Researcher: The target is 5-hydroxyisourate hydrolase: MESGSSPLTTHVLDTTSGLPAGGLGLHLSQLTGLGQQWTELKKSHTDMDGRCPGLLKPGQLQPGTYKLSFDTEGYWKKRGQESFYPYIEVVFTITNESQKFHVPLLLSPWSYTTYRGS

The starting antibody Fv, numbered sequentially along each chain, is: VH: QVQLQQSGPRLVRPSQTLSLTCAISGDSGSGIVLIDSWIRQSPSRGLEWLGRTEYVGLWNDDYAVSVKSRITVNPDTSRNQFTLQLNSVTPEDTALYYCARMRIDLEDFSKFKTYWGQGTLVTVSS VL: QSALTQPASVSGSPGQSITISCTGTSSDVGLGDYVSWYQQHPDKAPKVLLYEVSRRRSGVSSRFSGSKSGNTASLTISGLQAEDQADYHCSSLRNGTEYVFGGGTKLTVL

Predicted structure:
């Protein structure tokens, strides 16, 4: 169970199967600099339960604007399916770094939904 | 706890519409992701998925190609139920019909649960 | 006519291992990892044993295992027991969208 108390987590559901989406490539970036450039913080894949342990370690969260990018084309291609979305980006702003944030993705080839969980 | 109770006619005449209802008790439907499906089973065809309606912020429907022109699956959240309508039935539609719900906990997708109705044997005959 | 082909029946004695095949095409079995296996006892709804080819549902015995090679998925039941006598169905997602089932396999425990 338990990676430690990570301050930023995600969880991906494949809504065509109704099961967690395993092996989905993703990366986390933070907006930096005056030019508003994305700096990659982590690149990984979801595990068999659709989670990405260790996306950020305790204490690593800073205030700022972040982006989770999902390689949905790669995910669906392995499954013999074309997706309307070659990738999906979810951009959000954190102002209170002492809170924990959960940013899940509900994924199909033709739609996606995200929300802020706890 | 969560139970799916099916109701509807057990005999339908050819060319009529088959209508079945799946009522859910013990689940308020407050889960954010619901996948509500109809599946039928016959000796000659085995199990056949007919279609689903799913709630992922919006209701979306998917239907099997073989019945897509004749089928509708409708949610009714106010009565905590969903229905099957299959138009223009023939004797080949005779089968044991099941409803099923997959409920996915948005706080933890690994806590998904699947529930099946008791089955309704429907005969299509003159 | 089932979308996926399974043998109509299989038999084995207690303690033996048996394997049930499920054959389709690249678009329904070969390319994706959407194969599931269901057990169905008489007069009961099907129950999921395995999903994603080889993942066991919580509470399912490790005697049940699954694999896939090419366009054929397999369910293996080791240490066969009398209560394993049931119908077994495979399913997958054709083209990632349409659930399809095999014709089912009746397992008899001798």
């Amino acid at each position: 169970m338990e990676s430690g108390s990570s301050p930023l987590t995600t969880h991906v559901l494949d809504t065509t199967s109704g099961l967690p989406a395993g092996g989905l490539g993703l990366h986390l970036s933070q907006l930096t600099g005056l030019g508003q450039q994305w700096t990659e913080l982590k690149k990984s894949h979801t595990d068999m339960d659709g989670r990405c342990p260790g996306l950020l370690k305790p204490g690593q969260l800073q205030p700022g604007t972040y982006k989770l990018s999902f390689d949905t084309e790669g995910y669906w291609k392995k499954r013999g399916q074309e997706s309307f979305y070659p990738y999906i980006e979810v951009v959000f702003t954190i102002t209170n770094e002492s809170q924990k944030f959960h940013v899940p993705l509900l994924l199909s080839p033709w739609s996606y939904t995200t929300y802020r969980g706890s | 706890q969560v139970q799916l109770q099916q109701s509807g006619p057990r005999l339908v005449r050819p060319s009529q519409t088959l209508s079945l209802t799946c009522a859910i008790s013990g689940d308020s439907g407050s889960g954010i992701v619901l996948i509500d499906s109809w599946i039928r089973q016959s000796p000659s065809r085995g199990l056949e998925w007919l279609g689903r309606t799913e709630y992922v912020g919006l209701w979306n429907d998917d239907y099997a190609v073989s019945v897509k022109s004749r089928i509708t699956v409708n949610p009714d959240t106010s009565r905590n139920q969903f229905t099957l309508q299959l138009n223009s039935v023939t004797p080949e539609d005779t089968a044991l019909y099941y409803c099923a719900r997959m409920r996915i906990d948005l706080e933890d997708f690994s806590k998904f649960k699947t529930y099946w109705g008791q089955g309704t044997l429907v005969t299509v005959s003159s | 006519q089932s979308a996926l082909t399974q043998p109509a029946s299989v038999s084995g004695s207690p303690g033996q291992s048996i394997t049930i095949s499920c054959t389709g095409t690249s678009s329904d079995v070969g390319l994706g990892d959407y194969v599931s296996w269901y057990q169905q006892h008489p007069d009961k709804a099907p129950k999921v044993l395995l999903y994603e080819v080889s993942r066991r549902r919580s509470g399912v015995s490790s005697r049940f295992s699954g694999s896939k090679s090419g366009n054929t998925a397999s369910l293996t039941i080791s240490g066969l027991q009398a209560e394993d006598q049931a119908d077994y169905h495979c399913s997958s997602l054709r083209n990632g969208t349409e659930y399809v089932f095999g014709g089912g396999t009746k397992l008899t425990v001798l």

Every structure and binding outcome here comes from computation rather than measurement.

VH Ile104 rests against target Leu13 and Gly18, while VH Ser110 has no steady partner. Would proline in place of Ile104, with asparagine in place of Ser110, hurt binding?

Modeller: Yes, it's predicted to hurt, and no reliable pose emerges. Proline may cost a hydrophobic contact or bend CDR-H3, but the two mutations can't be separated.

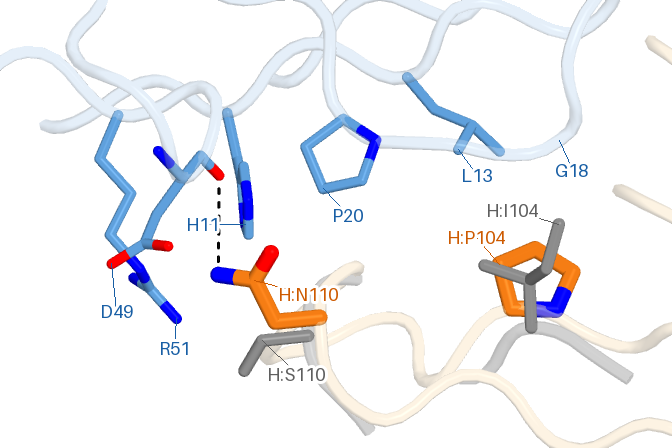
Proline at VH 104 and asparagine at VH 110 near target Leu13, Gly18 and Asp49, with old side chains gray, new ones orange and target residues blue. Throughout, dashed lines are the polar contacts of just the one model drawn; a bond that most other predictions lack is treated as absent in the text.

Researcher: VL Arg55 lies against target Met48, hydrogen-bonds to its backbone and forms a salt bridge with target Asp49. VL Thr97 touches target Trp110. Gain, loss or no change from leucine in place of Arg55 and serine in place of Thr97?

Modeller: A predicted loss, with the binder's placement uncertain. Leucine can't reproduce arginine's polar bonds, a plausible cause, though serine may contribute.

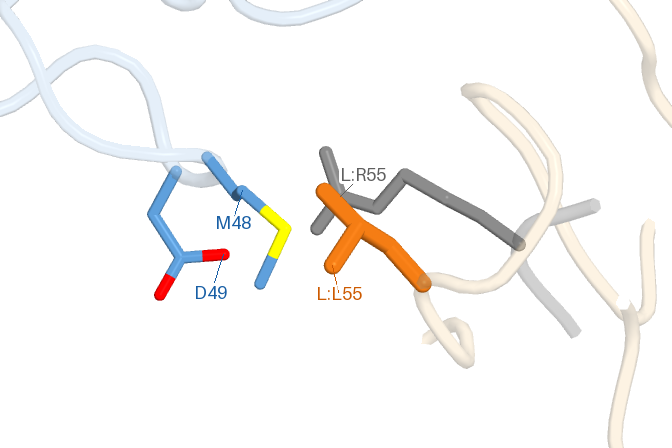
Leucine in place of VL Arg55, beside target Met48 and Asp49.

Researcher: VH Arg52 hydrogen-bonds to the backbone of target Thr16. Does glutamine in its place impair binding?

Modeller: Yes, modelled binding is impaired, and the pose is unresolved. Glutamine can donate a hydrogen bond too, so arginine's reach or charge probably matters.

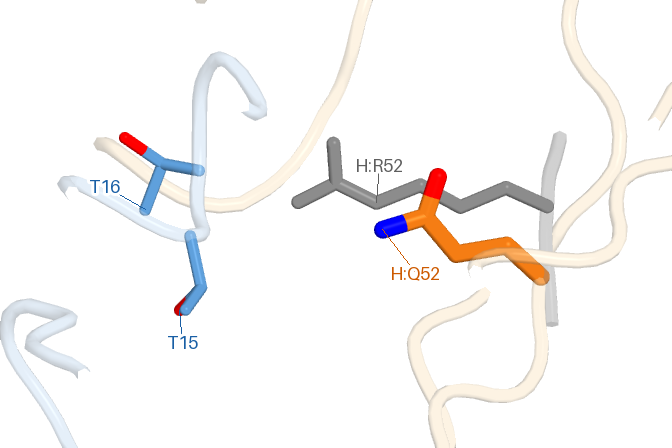
Glutamine in place of VH Arg52, near target Thr15 and Thr16.

Researcher: VH Asp108 forms a salt bridge with target Arg51, and VH Phe109 sits on target His11, Val12, Leu13 and Leu106. What is expected from tryptophan in place of both?

Modeller: Likely weaker binding than the template, our best design so far, and no dependable structure. Tryptophan can't form that salt bridge and may crowd the strands beneath Phe109.

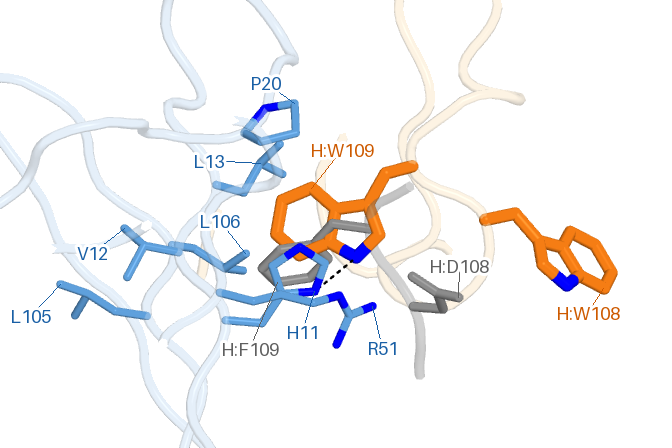
Tryptophans at VH 108 and 109, with target His11, Leu13, Arg51 and Leu106.

Researcher: VH Leu106 leans on target Tyr115 and makes a backbone hydrogen bond to it. Would asparagine in its place hurt?

Modeller: Yes, it should hurt, and the binder has no clear placement. Asparagine is similar in size but polar, suggesting that the tyrosine ring prefers a hydrophobic neighbor.

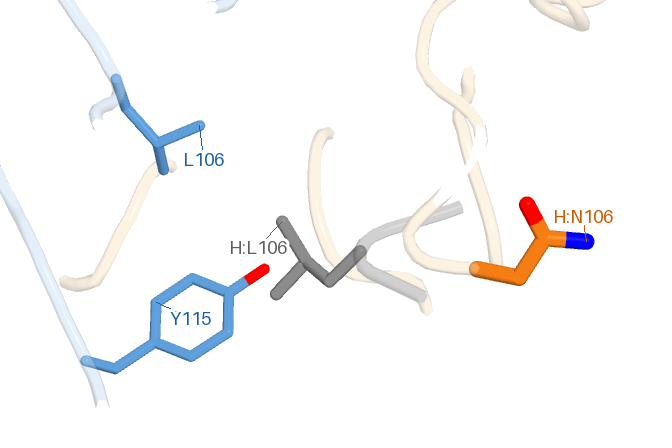
Asparagine in place of VH Leu106, near target Leu106 and Tyr115.

Researcher: VL Leu31 touches target Gly80, and VL Tyr51, in the framework, touches target Leu19. Gain, loss or no change from tyrosine in place of Leu31 and tryptophan in place of Tyr51?

Modeller: A computed loss. Either larger side chain might fit poorly, but the geometry is too uncertain to say which.

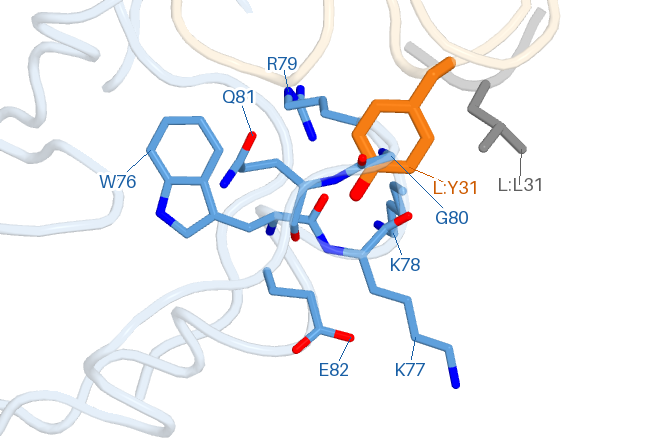
Tyrosine in place of VL Leu31, overlaid on the template's pose near target Arg79, Gly80 and Gln81.

Researcher: VH Glu54 only grazes target Thr15. Does arginine in its place impair binding, together with glutamine in place of VL Leu31, the neighbor of target Gly80?

Modeller: Yes, binding is predicted to suffer. Without a trustworthy pose, the charge reversal and the loss of leucine's nonpolar surface both remain possible causes.

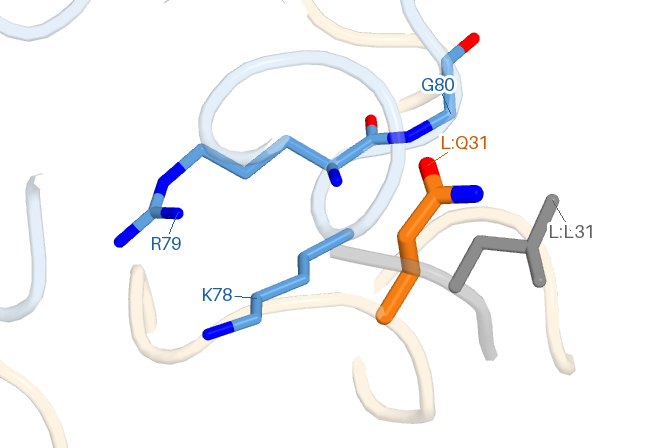
Glutamine in place of VL Leu31, near target Lys78, Arg79 and Gly80.

Researcher: What should follow from proline in place of VH Phe109, whose ring covers target His11, Val12, Leu13 and Leu106?

Modeller: Likely impaired binding, with no settled arrangement. Proline offers much less surface and restricts the backbone, so it probably can't cover that patch.

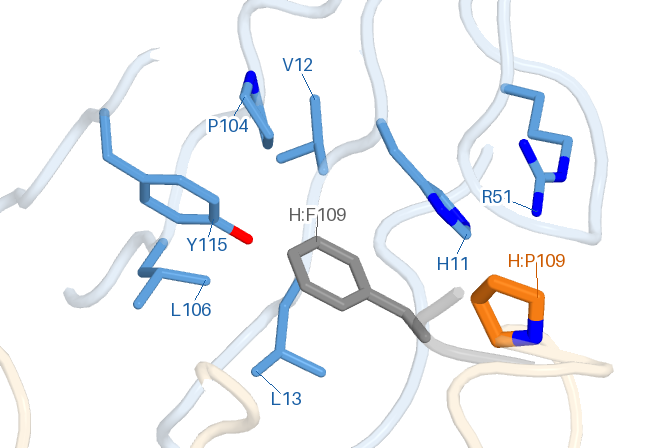
Proline in place of VH Phe109, overlaid on the template's pose by target His11, Val12, Leu13 and Leu106.

Researcher: The template is still the starting design. Would threonine in place of VH Ser110, which lacks a steady contact, hurt?

Modeller: No, it's predicted to help, actually. Threonine meets target Asp49, probably because its extra methyl group fills a small gap. This variant becomes the template.

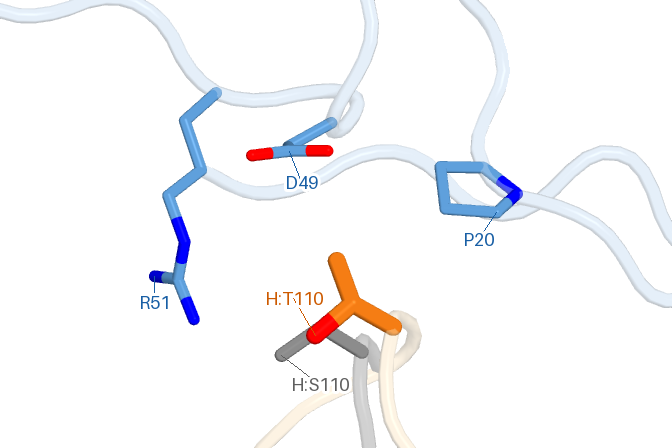
Threonine in place of VH Ser110, near target Pro20, Asp49 and Arg51.

Researcher: Here VH Val56 touches target Thr15, and VH Met102 touches target Gly18 and Leu19. Gain, loss or no change from isoleucine in place of Val56 and lysine in place of Met102?

Modeller: A predicted gain, and both carry forward. Isoleucine contacts target Thr15 and Leu106 and makes a backbone hydrogen bond to target Thr113, as valine does in the starting design. Lysine stays against target Gly18 and hydrogen-bonds to the backbone there and at Ser17. Either fuller packing or the new polar bonds could be responsible.

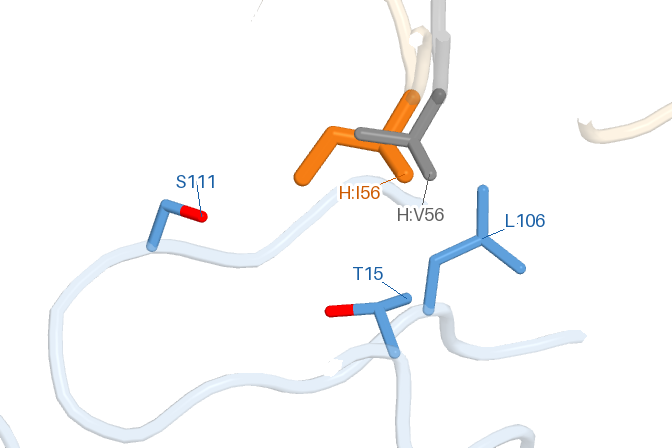
Isoleucine in place of VH Val56, near target Thr15, Leu106 and Ser111.

Researcher: VH Glu54 brushes target Thr15, and VL Arg57 has no consistent partner. Does tyrosine in place of Glu54, with glutamate in place of Arg57, impair binding?

Modeller: No, predicted binding improves greatly, and both join the template. Tyrosine only skims target Thr15 and Trp110, and glutamate finds no steady partner. VL Tyr34 gains target Leu19, while packing lapses between VH Val33 and target Leu13, VH Lys102 and target Gly18, and VL Leu31 and target Arg79. These contacts don't explain so large a gain.

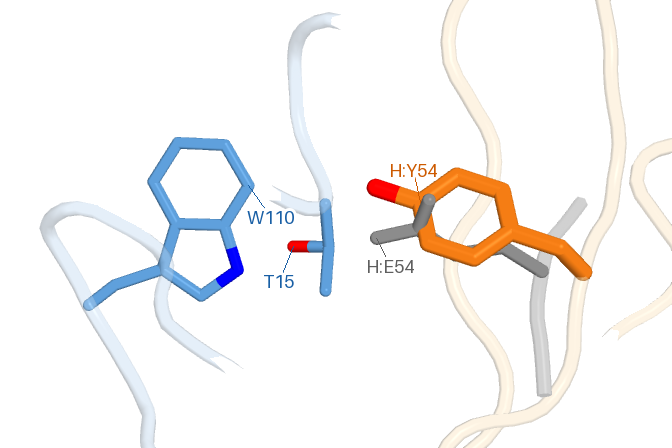
Tyrosine in place of VH Glu54, near target Thr15 and Trp110.

Researcher: VH Ile56 engages target Thr15, Leu106 and Thr113, and VL Tyr99 hydrogen-bonds to the backbone of target Ser17. What is expected from phenylalanine in place of Ile56 and valine in place of Tyr99?

Modeller: Likely far weaker binding than the template. Phenylalanine keeps the packing but loses the backbone bond to target Thr113, and valine makes no steady contact. VH Asn60 also loses its hydrogen bond to target Trp110. VL Tyr34 shifts from target Leu19 to Arg79, and VL Gly96 gains a backbone bond to target Thr16, apparently too little to compensate.

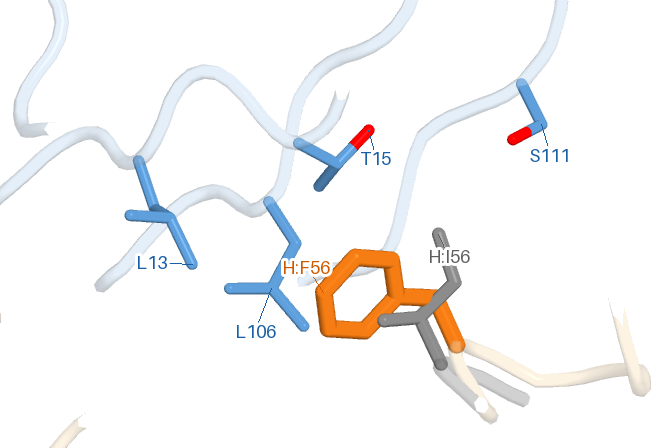
Phenylalanine in place of VH Ile56, near target Leu13, Thr15 and Leu106.

Researcher: VL Leu31 now has no steady partner, while VL Arg55 still holds target Met48 and Asp49. Would phenylalanine in place of Leu31 and tyrosine in place of Arg55 hurt?

Modeller: Yes, they're predicted to hurt badly, leaving no reliable pose. Both variants lacking Arg55 fare worse, which points to its salt bridge, although each carries another mutation.

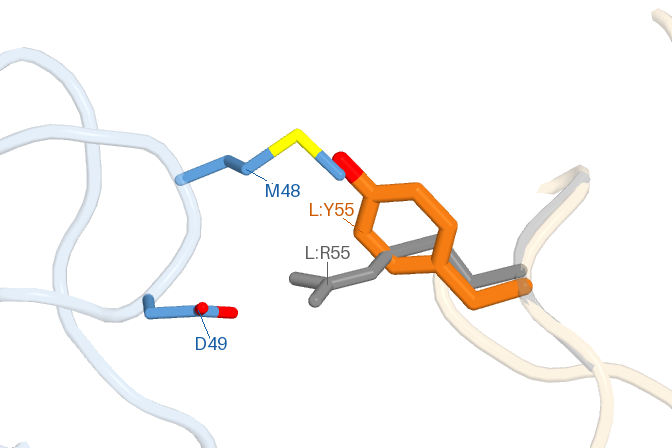
Tyrosine in place of VL Arg55, overlaid on the template's pose beside target Met48 and Asp49.

Researcher: Gain, loss or no change from tryptophan alone in place of VH Ile56, the partner of target Thr15, Leu106 and Thr113?

Modeller: A large predicted loss. Tryptophan keeps target Leu106 but loses Thr15 and the backbone bond to Thr113, and VL Tyr34 again trades target Leu19 for Arg79. With either aromatic replacement that bond disappears, so a bulky ring probably displaces the binder's backbone.

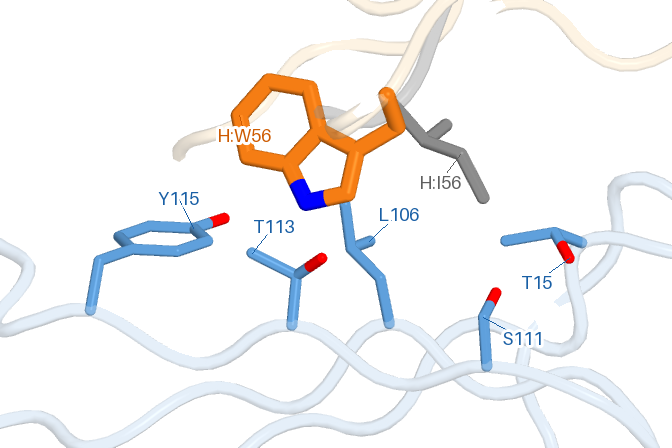
Tryptophan in place of VH Ile56, near target Thr15, Leu106 and Thr113.

Researcher: Neither VH Ile32 nor VL Asp33 steadily touches the target. Does alanine in place of Ile32, with arginine in place of Asp33, impair binding?

Modeller: No, modelled binding improves, and this becomes the template. Alanine has no steady contact, while arginine lies against target Arg79 despite their like charges. VH Val33 regains target Leu13, and VH Leu106 reaches target Leu106. The added packing may outweigh the repulsion, but neither mutation can take sole credit.

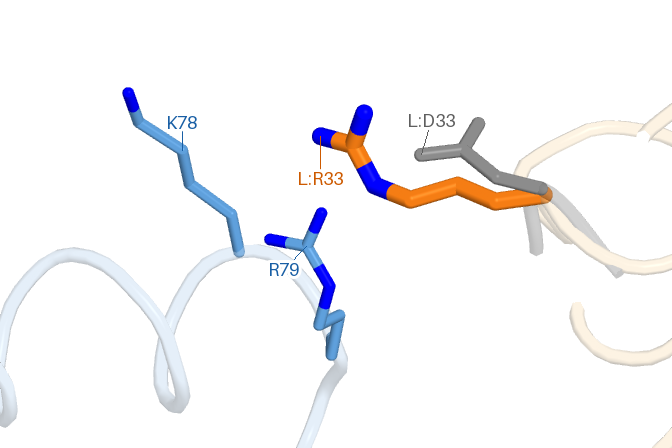
Arginine in place of VL Asp33, near target Lys78 and Arg79.

Researcher: VH Leu106 now contacts target Leu106 and Tyr115, and VH Phe112 rests on target Leu19. What is expected from tyrosine in place of VH Leu106 and glutamate in place of Phe112?

Modeller: Likely much weaker binding. Tyrosine keeps the packing and backbone bond with target Tyr115 but loses target Leu106. Glutamate lets go of target Leu19, though VH Glu107 picks up target Gly117. Lost hydrophobic contact at either position is a plausible cause.

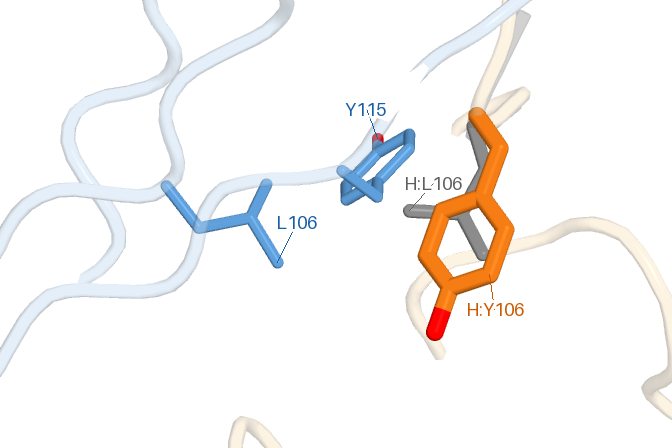
Tyrosine in place of VH Leu106, near target Leu106 and Tyr115.

Researcher: VH Asn60 hydrogen-bonds to target Trp110, and VL Arg33 adjoins target Arg79. Would histidine in place of Asn60 and aspartate in place of Arg33 hurt?

Modeller: No, likely no real effect, so the template stays. Histidine rests against target Trp110 without the hydrogen bond, and aspartate has no steady partner. Arg33 may be dispensable, unless the two mutations offset each other.

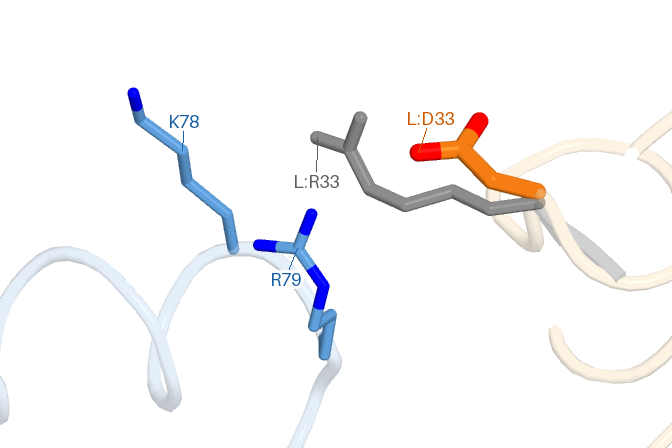
Aspartate in place of VL Arg33, near target Lys78 and Arg79.

Researcher: Which design ranks best overall?

Modeller: The one carrying VH Ala32, Tyr54, Ile56, Lys102 and Thr110 with VL Arg33 and Glu57. Its interface is confidently modelled, and its predicted binding is far better than the starting design's.

Its sequence is: VH: QVQLQQSGPRLVRPSQTLSLTCAISGDSGSGAVLIDSWIRQSPSRGLEWLGRTYYIGLWNDDYAVSVKSRITVNPDTSRNQFTLQLNSVTPEDTALYYCARKRIDLEDFTKFKTYWGQGTLVTVSS VL: QSALTQPASVSGSPGQSITISCTGTSSDVGLGRYVSWYQQHPDKAPKVLLYEVSRRESGVSSRFSGSKSGNTASLTISGLQAEDQADYHCSSLRNGTEYVFGGGTKLTVL

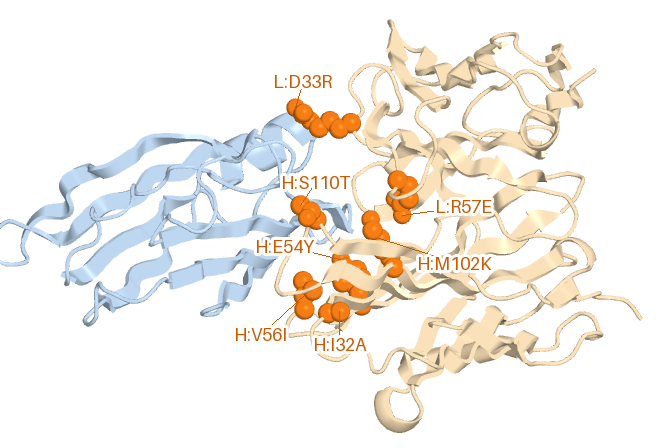
The final complex, with the target pale blue, the binder pale orange and side chains that differ from the start as orange spheres.

Researcher: What does this target want from a binder?

Modeller: The predictions favor hydrophobic cover for the target's strands: VH Phe109 and Ile104 around target Leu13, VH Leu106 against target Tyr115, and VH Phe112 and VL Tyr51 on target Leu19. At VH 56 they favor a branched aliphatic side chain that allows the backbone bond to target Thr113, and at VH 110 threonine over serine.

They also favor long, positively charged hydrogen-bond donors, VH Arg52 and Lys102, along the target backbone from Thr16 to Gly18. Complementary charges pair VH Asp108 with target Arg51, and VL Arg55 with target Asp49. VH Tyr54 and VL Glu57 are favored as a pair, for unclear reasons.

The clearest things to avoid, each predicted to hurt on its own, are glutamine at VH 52, tryptophan at VH 56, asparagine at VH 106 and proline at VH 109. Removing either salt bridge or putting a charge at VH 112 also looks unfavorable, though that evidence comes only from paired mutations.